Designing a minibinder for an Actinomadura SAVED domain protein

An arginine projects from a helix of our target, a SAVED domain-containing protein from Actinomadura. Near it runs a strand carrying leucines, a histidine and an isoleucine, with another helix and some loops completing the site.

The target's sequence is: MSRAALAVDLQGREETFTGPVRAACRAAGIGSLLHIRRAADGRLPENTATFTAAVDQICRAWLDARLPEPARTGHHALFLSGPTAIALALGARLANVQPDRWTIYNYDGASSTYEPFPRSRQL

We start from this 81-residue minibinder: MKKQTKELGKFKVIIEGNRVYVVKKGDKVSIHLELPLKAFQSTKKNAIEETYEEISYFFPDITLEEVKEIFEVVKEYVKSQ

In silico complex, binder last:
């Protein structure tokens, strides 16, 4: 198993989200993709309990995984389309438990692509 | 191309295009593991066991029997194309 990615779509974007995510994964050689979607149609209720439960469920799904090498020790990719509060809480949890293991991908609206942050360029 | 869905105990299988999703539904979010359709069409000697191992890395509570059922669901899907 090569590297693994976590792709979180909490805004129901479907292929508008997953298409560019898959393209970025192909370009980076990421072979496993775990998608997170809303459990029910419609937007998540905007309250602390719902957002906390969503973040907890995402974290449990990812952090309880038993990935084999080389995926287990490699860098993971995070793609997220959702409320800023969820993005910050999720990012903080993942970085705390798995420090220096995550590359966050940013959506570039001009090109309709996900790009890694920081970009893969050398100084 | 027609989407197909099958319930398998605490898991759900969604086949769409050339992809198979093994889904574990939570209260607020659902977790979808994406695998290529071709993985379930493999005739290799240990294809079922290898695929079961791969899924179990993300979903340790999936059973070999559930994975065998996914292979049957894919077989039916391909026949209906």
């Amino acid at each position: 198993m090569s590297r693994a990615a976590l792709a979180v779509d909490l805004q129901g974007r479907e292929e508008t989200f997953t298409g560019p995510v898959r393209a970025a994964c192909r370009a980076a050689g990421i072979g496993s993709l775990l998608h997170i979607r809303r459990a029910a149609d419609g937007r998540l209720p905007e309250n602390t309990a719902t957002f906390t439960a969503a973040v907890d469920q995402i974290c449990r799904a990812w952090l309880d995984a038993r990935l084999p090498e080389p995926a287990r020790t490699g860098h993971h990719a995070l793609f997220l389309s959702g409320p800023t509060a969820i993005a910050l809480a999720l990012g903080a949890r993942l970085a705390n438990v798995q420090p220096d293991r995550w590359t966050i991908y940013n959506y570039d609206g001009a090109s309709s692509t996900y790009e890694p942050f920081p970009r893969s360029r050398q100084l | 191309m027609k989407k197909q869905t099958k319930e398998l105990g605490k898991f759900k299988v969604i086949i769409e295009g050339n992809r198979v999703y093994v889904v574990k539904k939570g209260d607020k979010v659902s977790i979808h593991l994406e695998l290529p359709l071709k993985a379930f069409q493999s005739t290799k000697k240990n294809a079922i066991e290898e695929t079961y191992e791969e899924i179990s890395y993300f979903f340790p509570d999936i059973t070999l029997e559930e994975v065998k059922e996914i292979f049957e669901v894919v077989k039916e899907y391909v026949k209906s194309q």

All the structures and binding effects here come from a prediction model, and none is measured in a laboratory.

That arginine is the target's R22. The binder's fourth strand pairs with the target strand from L33 to R37, the loop before it meets the target helix bearing Q57, and its second helix lies near target residues M1 and R66. Each trial alters the best design so far, which we call the parent. Substitutions are always in the binder.

Trial 1 combines D27H and Y57D. In the loop, D27 has a backbone hydrogen bond with target Q57. On the second helix, Y57 rests against target M1, R66 and P68. Predicted binding is much weaker. H27 only grazes the target, while D57 keeps a backbone bond to R66 but none of the ring's packing. Either loss could contribute.

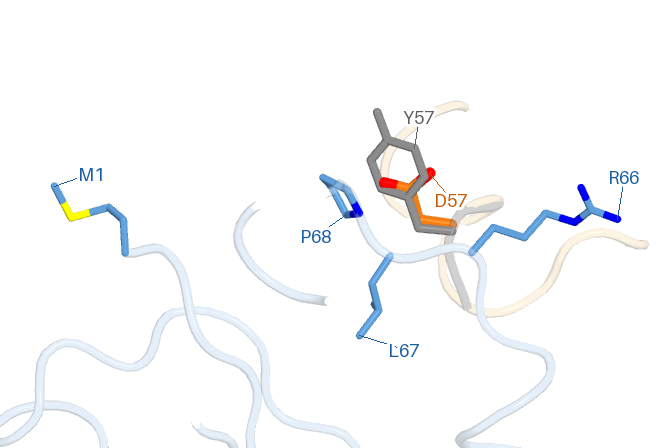
Y57D is shown near target M1, R66 and P68, with the old side chain gray, the new one orange and target residues blue. Throughout, dashed lines are the polar contacts of just the one model drawn; the text counts only contacts that most of the models share.

Trial 2 makes G26I and K28N in the loop. G26 hardly meets the target, whereas K28 lies along target T50, A53, A54 and Q57. The design comes out far behind in the prediction. Both new residues reach Q57, but N28 misses T50 and A53. A long side chain may matter at 28, or the loop may need its flexible glycine.

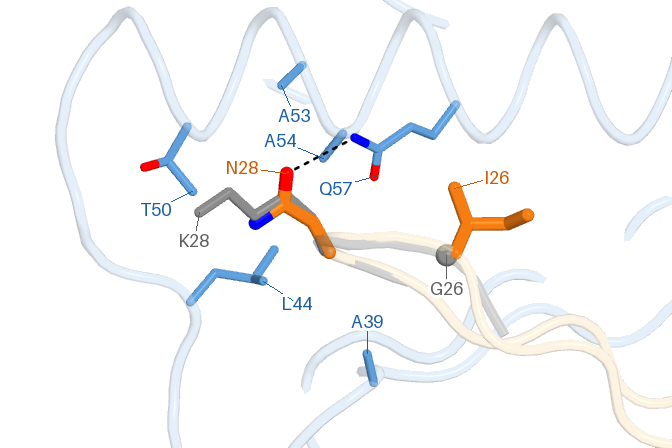
K28N and G26I are shown with target A39, T50, A53, A54 and Q57.

Trial 3 is S30N, on the fourth strand, where serine pairs its backbone with target R37. Predicted affinity is about the same, and the parent stays. Asparagine keeps that bond and touches target A39, while some neighboring contacts lapse. This position seems to work mainly through its backbone.

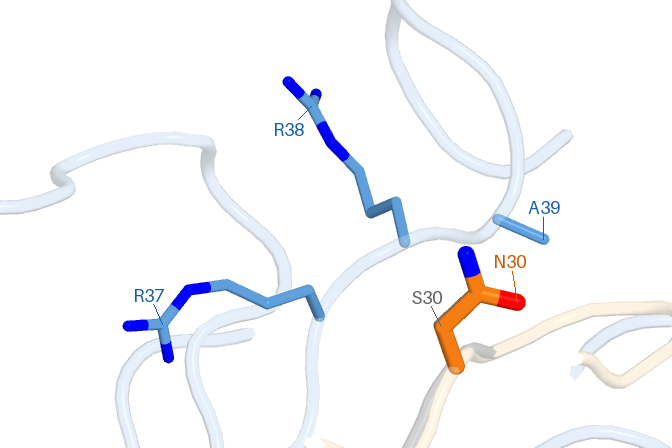
S30N is shown beside target R37, R38 and A39.

Trial 4 pairs E34D with E54M. On the fourth strand, E34 forms a salt bridge with target R22, a hydrogen bond with H35 and a backbone bond with the target's L33. E54, on the second helix, just brushes target M1. The modelled interaction gets much weaker. M54 stays peripheral, and D34 holds R22 and H35 but loses the backbone bond. Perhaps the shorter acid reaches its partners only by shifting the strand, though methionine may share the blame.

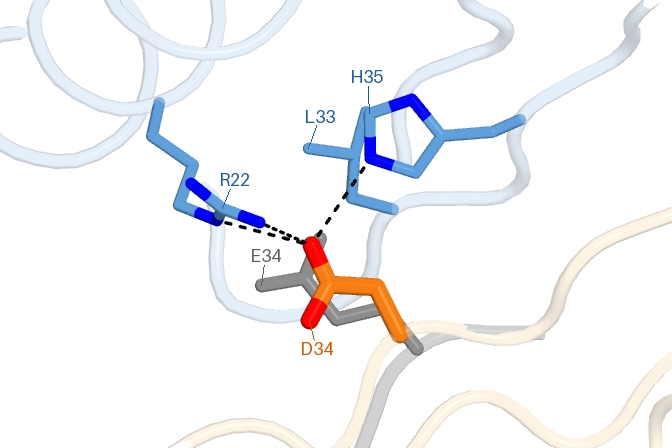
E34D is shown with target R22, L33 and H35.

Trial 5 is R19Y, on the third strand, where the binder's arginine sits against target R22. This design is more likely to bind, by the model. Tyrosine still lies against R22, and the binder's E34 now packs against target R22 and H35 as well. The likely gain is relief from repulsion between positive charges, without giving up contact. R19Y becomes part of the parent.

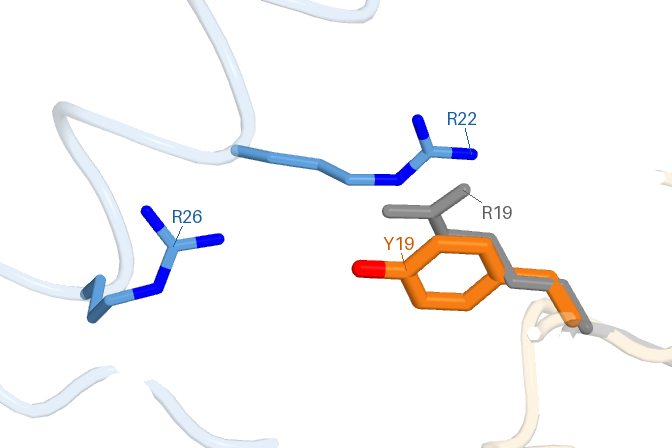
R19Y is shown near target R22 and R26.

Trial 6 makes Y57K, replacing the ring that touches target M1, R66 and P68. Predicted affinity is lower. Lysine retains P68 and the backbone bond to R66, but the other packing goes. A slender chain probably covers this patch less well than a broad ring.

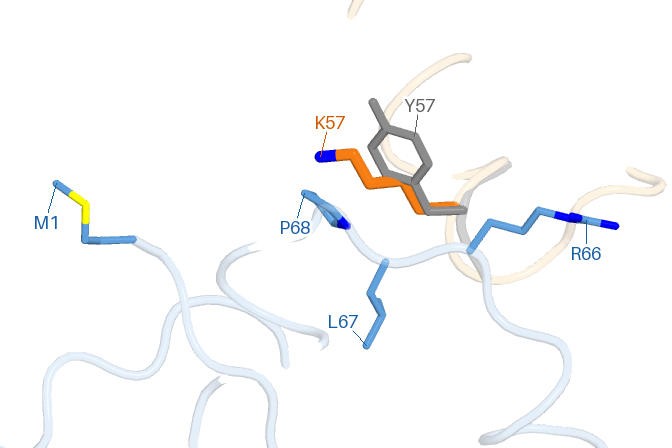
Y57K is shown with target M1, R66, L67 and P68.

Trial 7 combines Y21E and E34K. On the third strand, Y21 hydrogen bonds to target R22 and leans on H35, both also partners of E34. The result is far less likely to bind, by the model. E21 has almost no contact, and K34 loses the salt bridge and hydrogen bonds. Putting a positive charge beside R22 again is a plausible part of the cost.

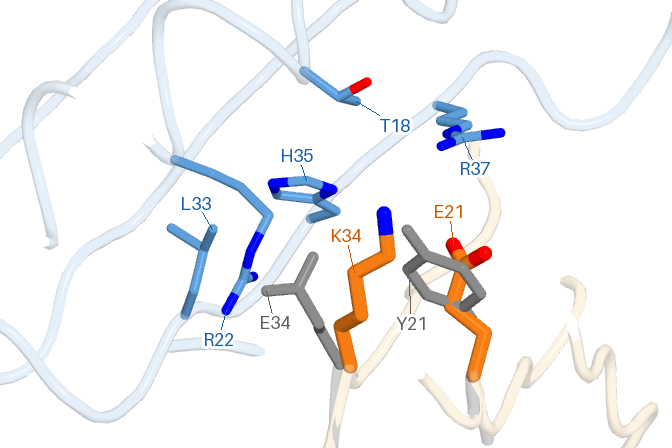
E34K and Y21E are shown with target R22, L33, H35 and R37.

Trial 8 brings K28R, at the lysine lying along the target helix, and Y57E, at the tyrosine over target M1, R66 and P68. Predicted binding is far weaker. Arginine reproduces lysine's contacts, while glutamate keeps only the backbone bond. That points toward the missing ring, though it does not clear the arginine.

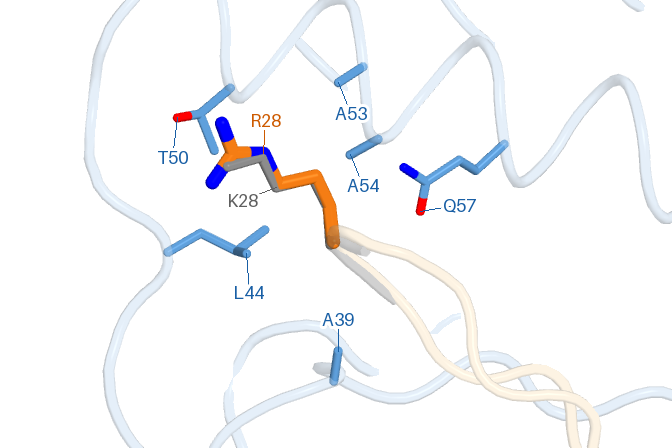
K28R is shown along target T50, A53, A54 and Q57.

In trial 9, Y21F and E34D alter side chains that both engage target R22 and H35. The pair comes out behind in the prediction. F21, lacking the hydroxyl, scarcely reaches R22, and D34 retains just the salt bridge. Once more, aspartate looks too short to do all that glutamate does.

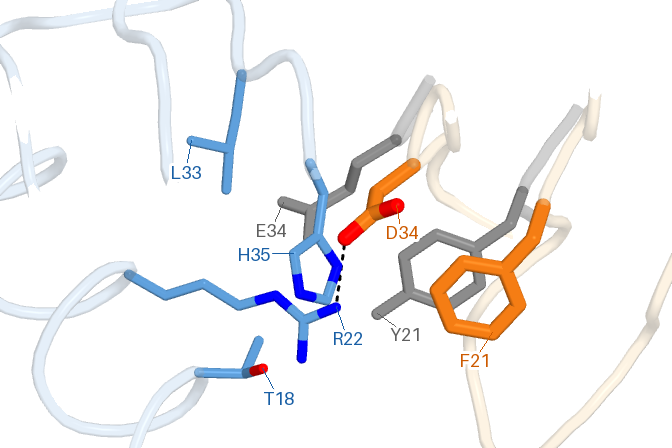
E34D and Y21F are shown with target R22, L33 and H35.

Trial 10 is F58M, on the second helix, where phenylalanine nestles among target S32, L34, A65 and L67. Predicted affinity is much lower. Methionine holds only L34 and L67, and the binder's E34 loses its backbone bond. Being hydrophobic is apparently not enough; the ring may both fill this patch and steady the strand pairing.

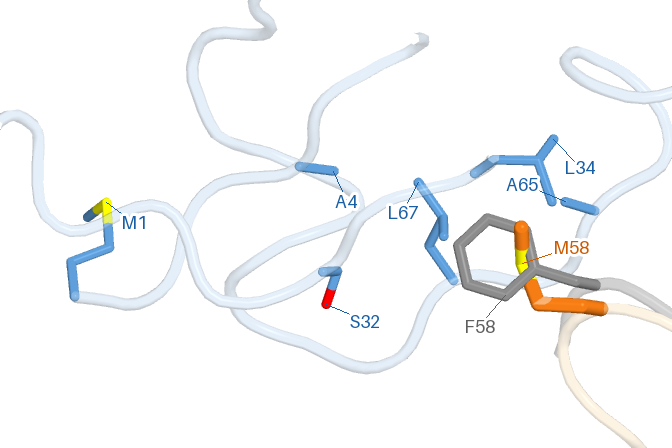
F58M is shown among target S32, L34, A65 and L67.

Trial 11 makes Y21E and F58A, replacing the rings against target H35 and L34 respectively. In the prediction, this comes out far behind. E21 finds a salt bridge with target R37, but A58 only skims L34 and A65. The vacated hydrophobic patch probably outweighs the new charge pair.

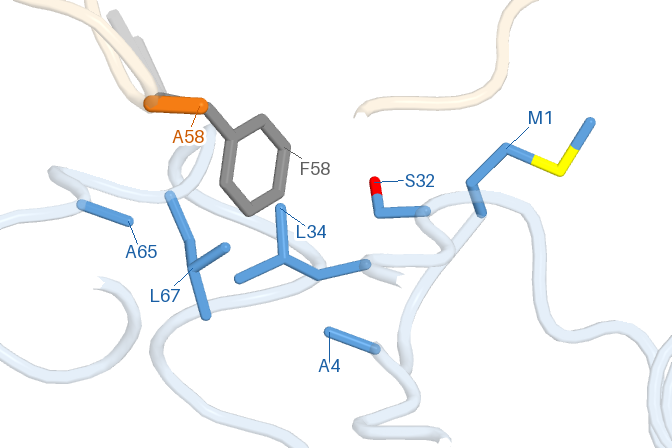
F58A is shown with target S32, L34, A65 and L67.

Trial 12 is V29T, early in the fourth strand, where valine fits against target I36, A54 and I58. By the model, the design is much less likely to bind. The prediction settles on no reliable arrangement, so we cannot read its contacts. Threonine is about valine's size, which suggests that a hydroxyl is costly in these nonpolar surroundings.

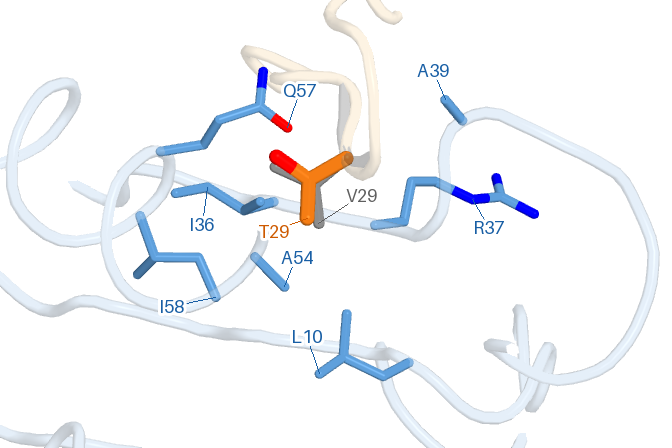
V29T is shown near target I36, A54, Q57 and I58.

Trial 13 makes E34Y, at the glutamate bonded to target R22 and H35. The modelled interaction gets far weaker. Tyrosine keeps the backbone pairing and hydrogen bonds to R22, but the salt bridge and H35 contacts disappear. A neutral hydrogen bond seems a poor replacement for what the carboxylate provides.

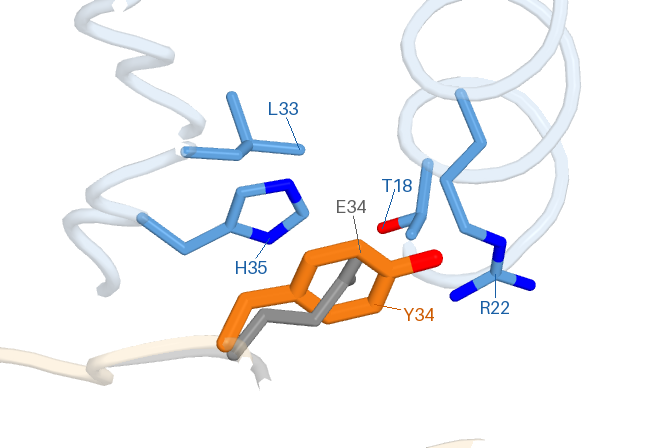
E34Y is shown beside target R22, L33 and H35.

Trial 14 pairs Y21G, at the ring touching target R22 and H35, with G26V, at the glycine grazing target A39 and Q57. Predicted binding is weaker. V26 now rests on Q57, but G21 has no lasting contact. The lost ring, a looser strand or a stiffer loop could each be responsible.

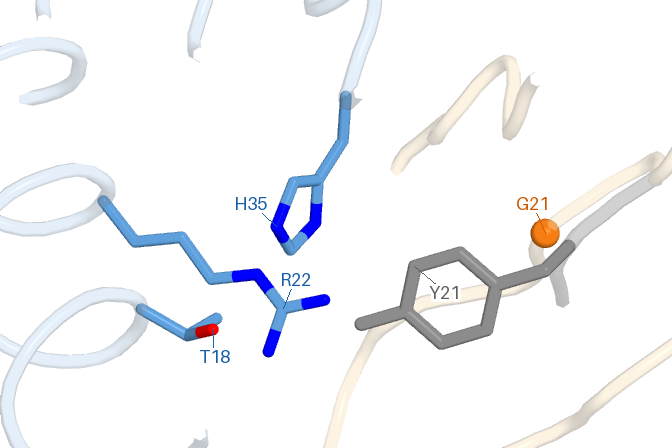
Y21G is shown with target T18, R22 and H35.

Trial 15 combines Y21E, at that same ring, with K28L, at the lysine spanning target T50 to Q57. Here predicted affinity is far lower. E21 forms a salt bridge with target R22, and L28 keeps lysine's contacts while adding target L44. These contacts do not explain the drop, although losses elsewhere, including binder E34's bond to target H35, may contribute.

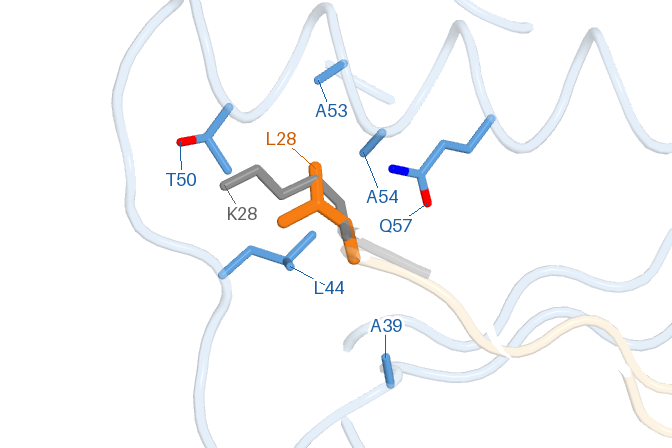
K28L is shown with target L44, T50, A53, A54 and Q57.

Trial 16 makes Y21F and I31A. Y21 touches target R22 and H35, and I31, in the middle of the fourth strand, presses on target L34, I36 and A61. The design comes out ahead in the prediction. F21 stays against H35 and A31 makes little contact, while the binder's F59 now reaches target L34. A smaller residue may let the surfaces settle differently, but the contacts give no clear explanation and neither substitution is tested alone. Both pass into the parent.

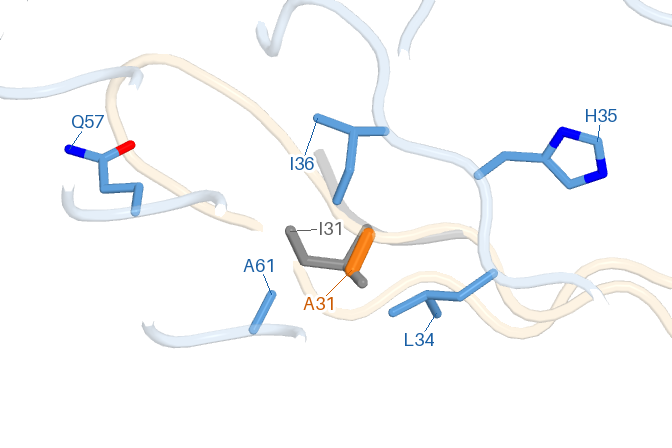
I31A is shown near target L34, H35, I36 and A61.

Trial 17 combines K28H and V29L. K28 still follows the target helix, and V29 now touches target I36, R37 and Q57. Predicted binding is much weaker. Leucine reaches farther, to target residues including L10 and L44, but histidine packs only against T50. Lost coverage of the helix or crowding by leucine could account for it.

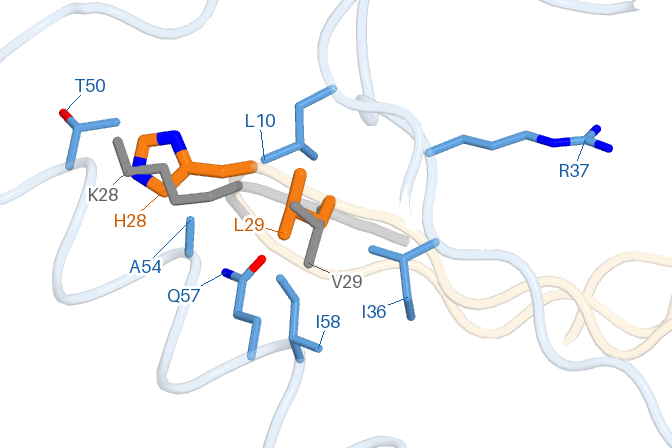
V29L and K28H are shown with target L10, I36, T50, A54 and I58.

Trial 18 pairs K28V, at the same lysine, with H32S, where the fourth strand's histidine lies against target H35 and R37. The modelled interaction gets weaker. Valine misses target T50 and A53, while serine keeps the backbone pairing and trades its packing for a hydrogen bond to R37. Both shorter side chains probably cover less of the target.

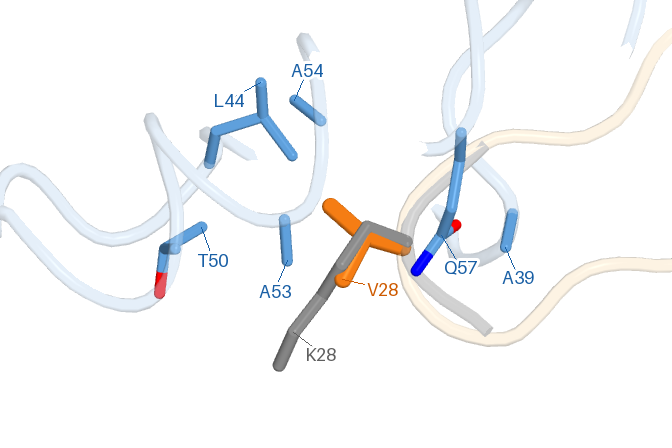
K28V is shown alongside target T50, A53, A54 and Q57.

Trial 19 makes K2N and Y57E. K2, in a loop, has no regular partner on the target, and Y57 rests on target M1 and P68. This design is less likely to bind, by the model. N2 remains out of contact, and E57 keeps P68 and its backbone bond but loses M1. The missing ring is the likelier cause.

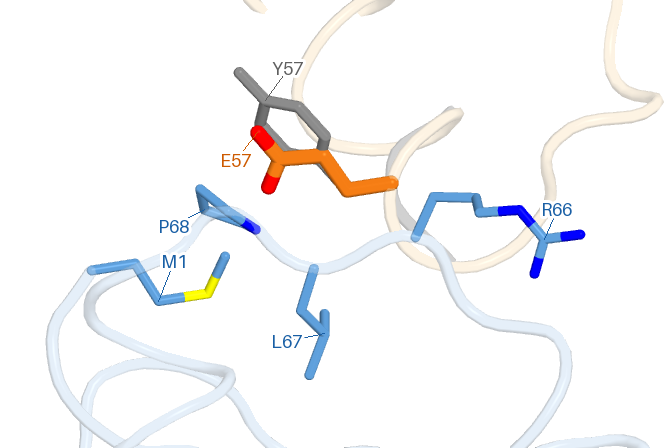
Y57E is shown with target M1, R66, L67 and P68.

The best design overall therefore comes from trial 16 and carries R19Y, Y21F and I31A. Its predicted binding is much stronger than the starting design's, and its interface is modelled with confidence.

Its sequence is: MKKQTKELGKFKVIIEGNYVFVVKKGDKVSAHLELPLKAFQSTKKNAIEETYEEISYFFPDITLEEVKEIFEVVKEYVKSQ

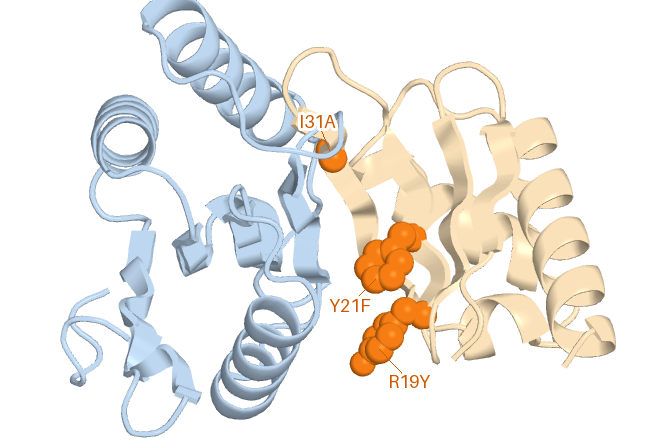
The final complex is shown with the target pale blue, the binder pale orange and the side chains from R19Y, Y21F and I31A as orange spheres.

So what does this target want? The predictions favor a binder strand paired with the target's own, through the backbones of binder residues 28, 30, 32 and 34. Around target R22, they favor a neutral tyrosine over arginine at 19, and a glutamate at 34, which has the charge and reach to engage both R22 and H35. Both improved designs keep a ring at 21, though its hydroxyl appears dispensable, and alanine serves at 31 in company with F21.

On either side, the predictions favor a long lysine at 28 along the target helix, a compact nonpolar valine at 29, and aromatic rings at 57 and 58 over the patch formed by target M1, L34, L67 and P68. They argue against positive charge at 19 or 34, a shorter or neutral residue at 34, a polar group at 29, and giving up either ring on the second helix.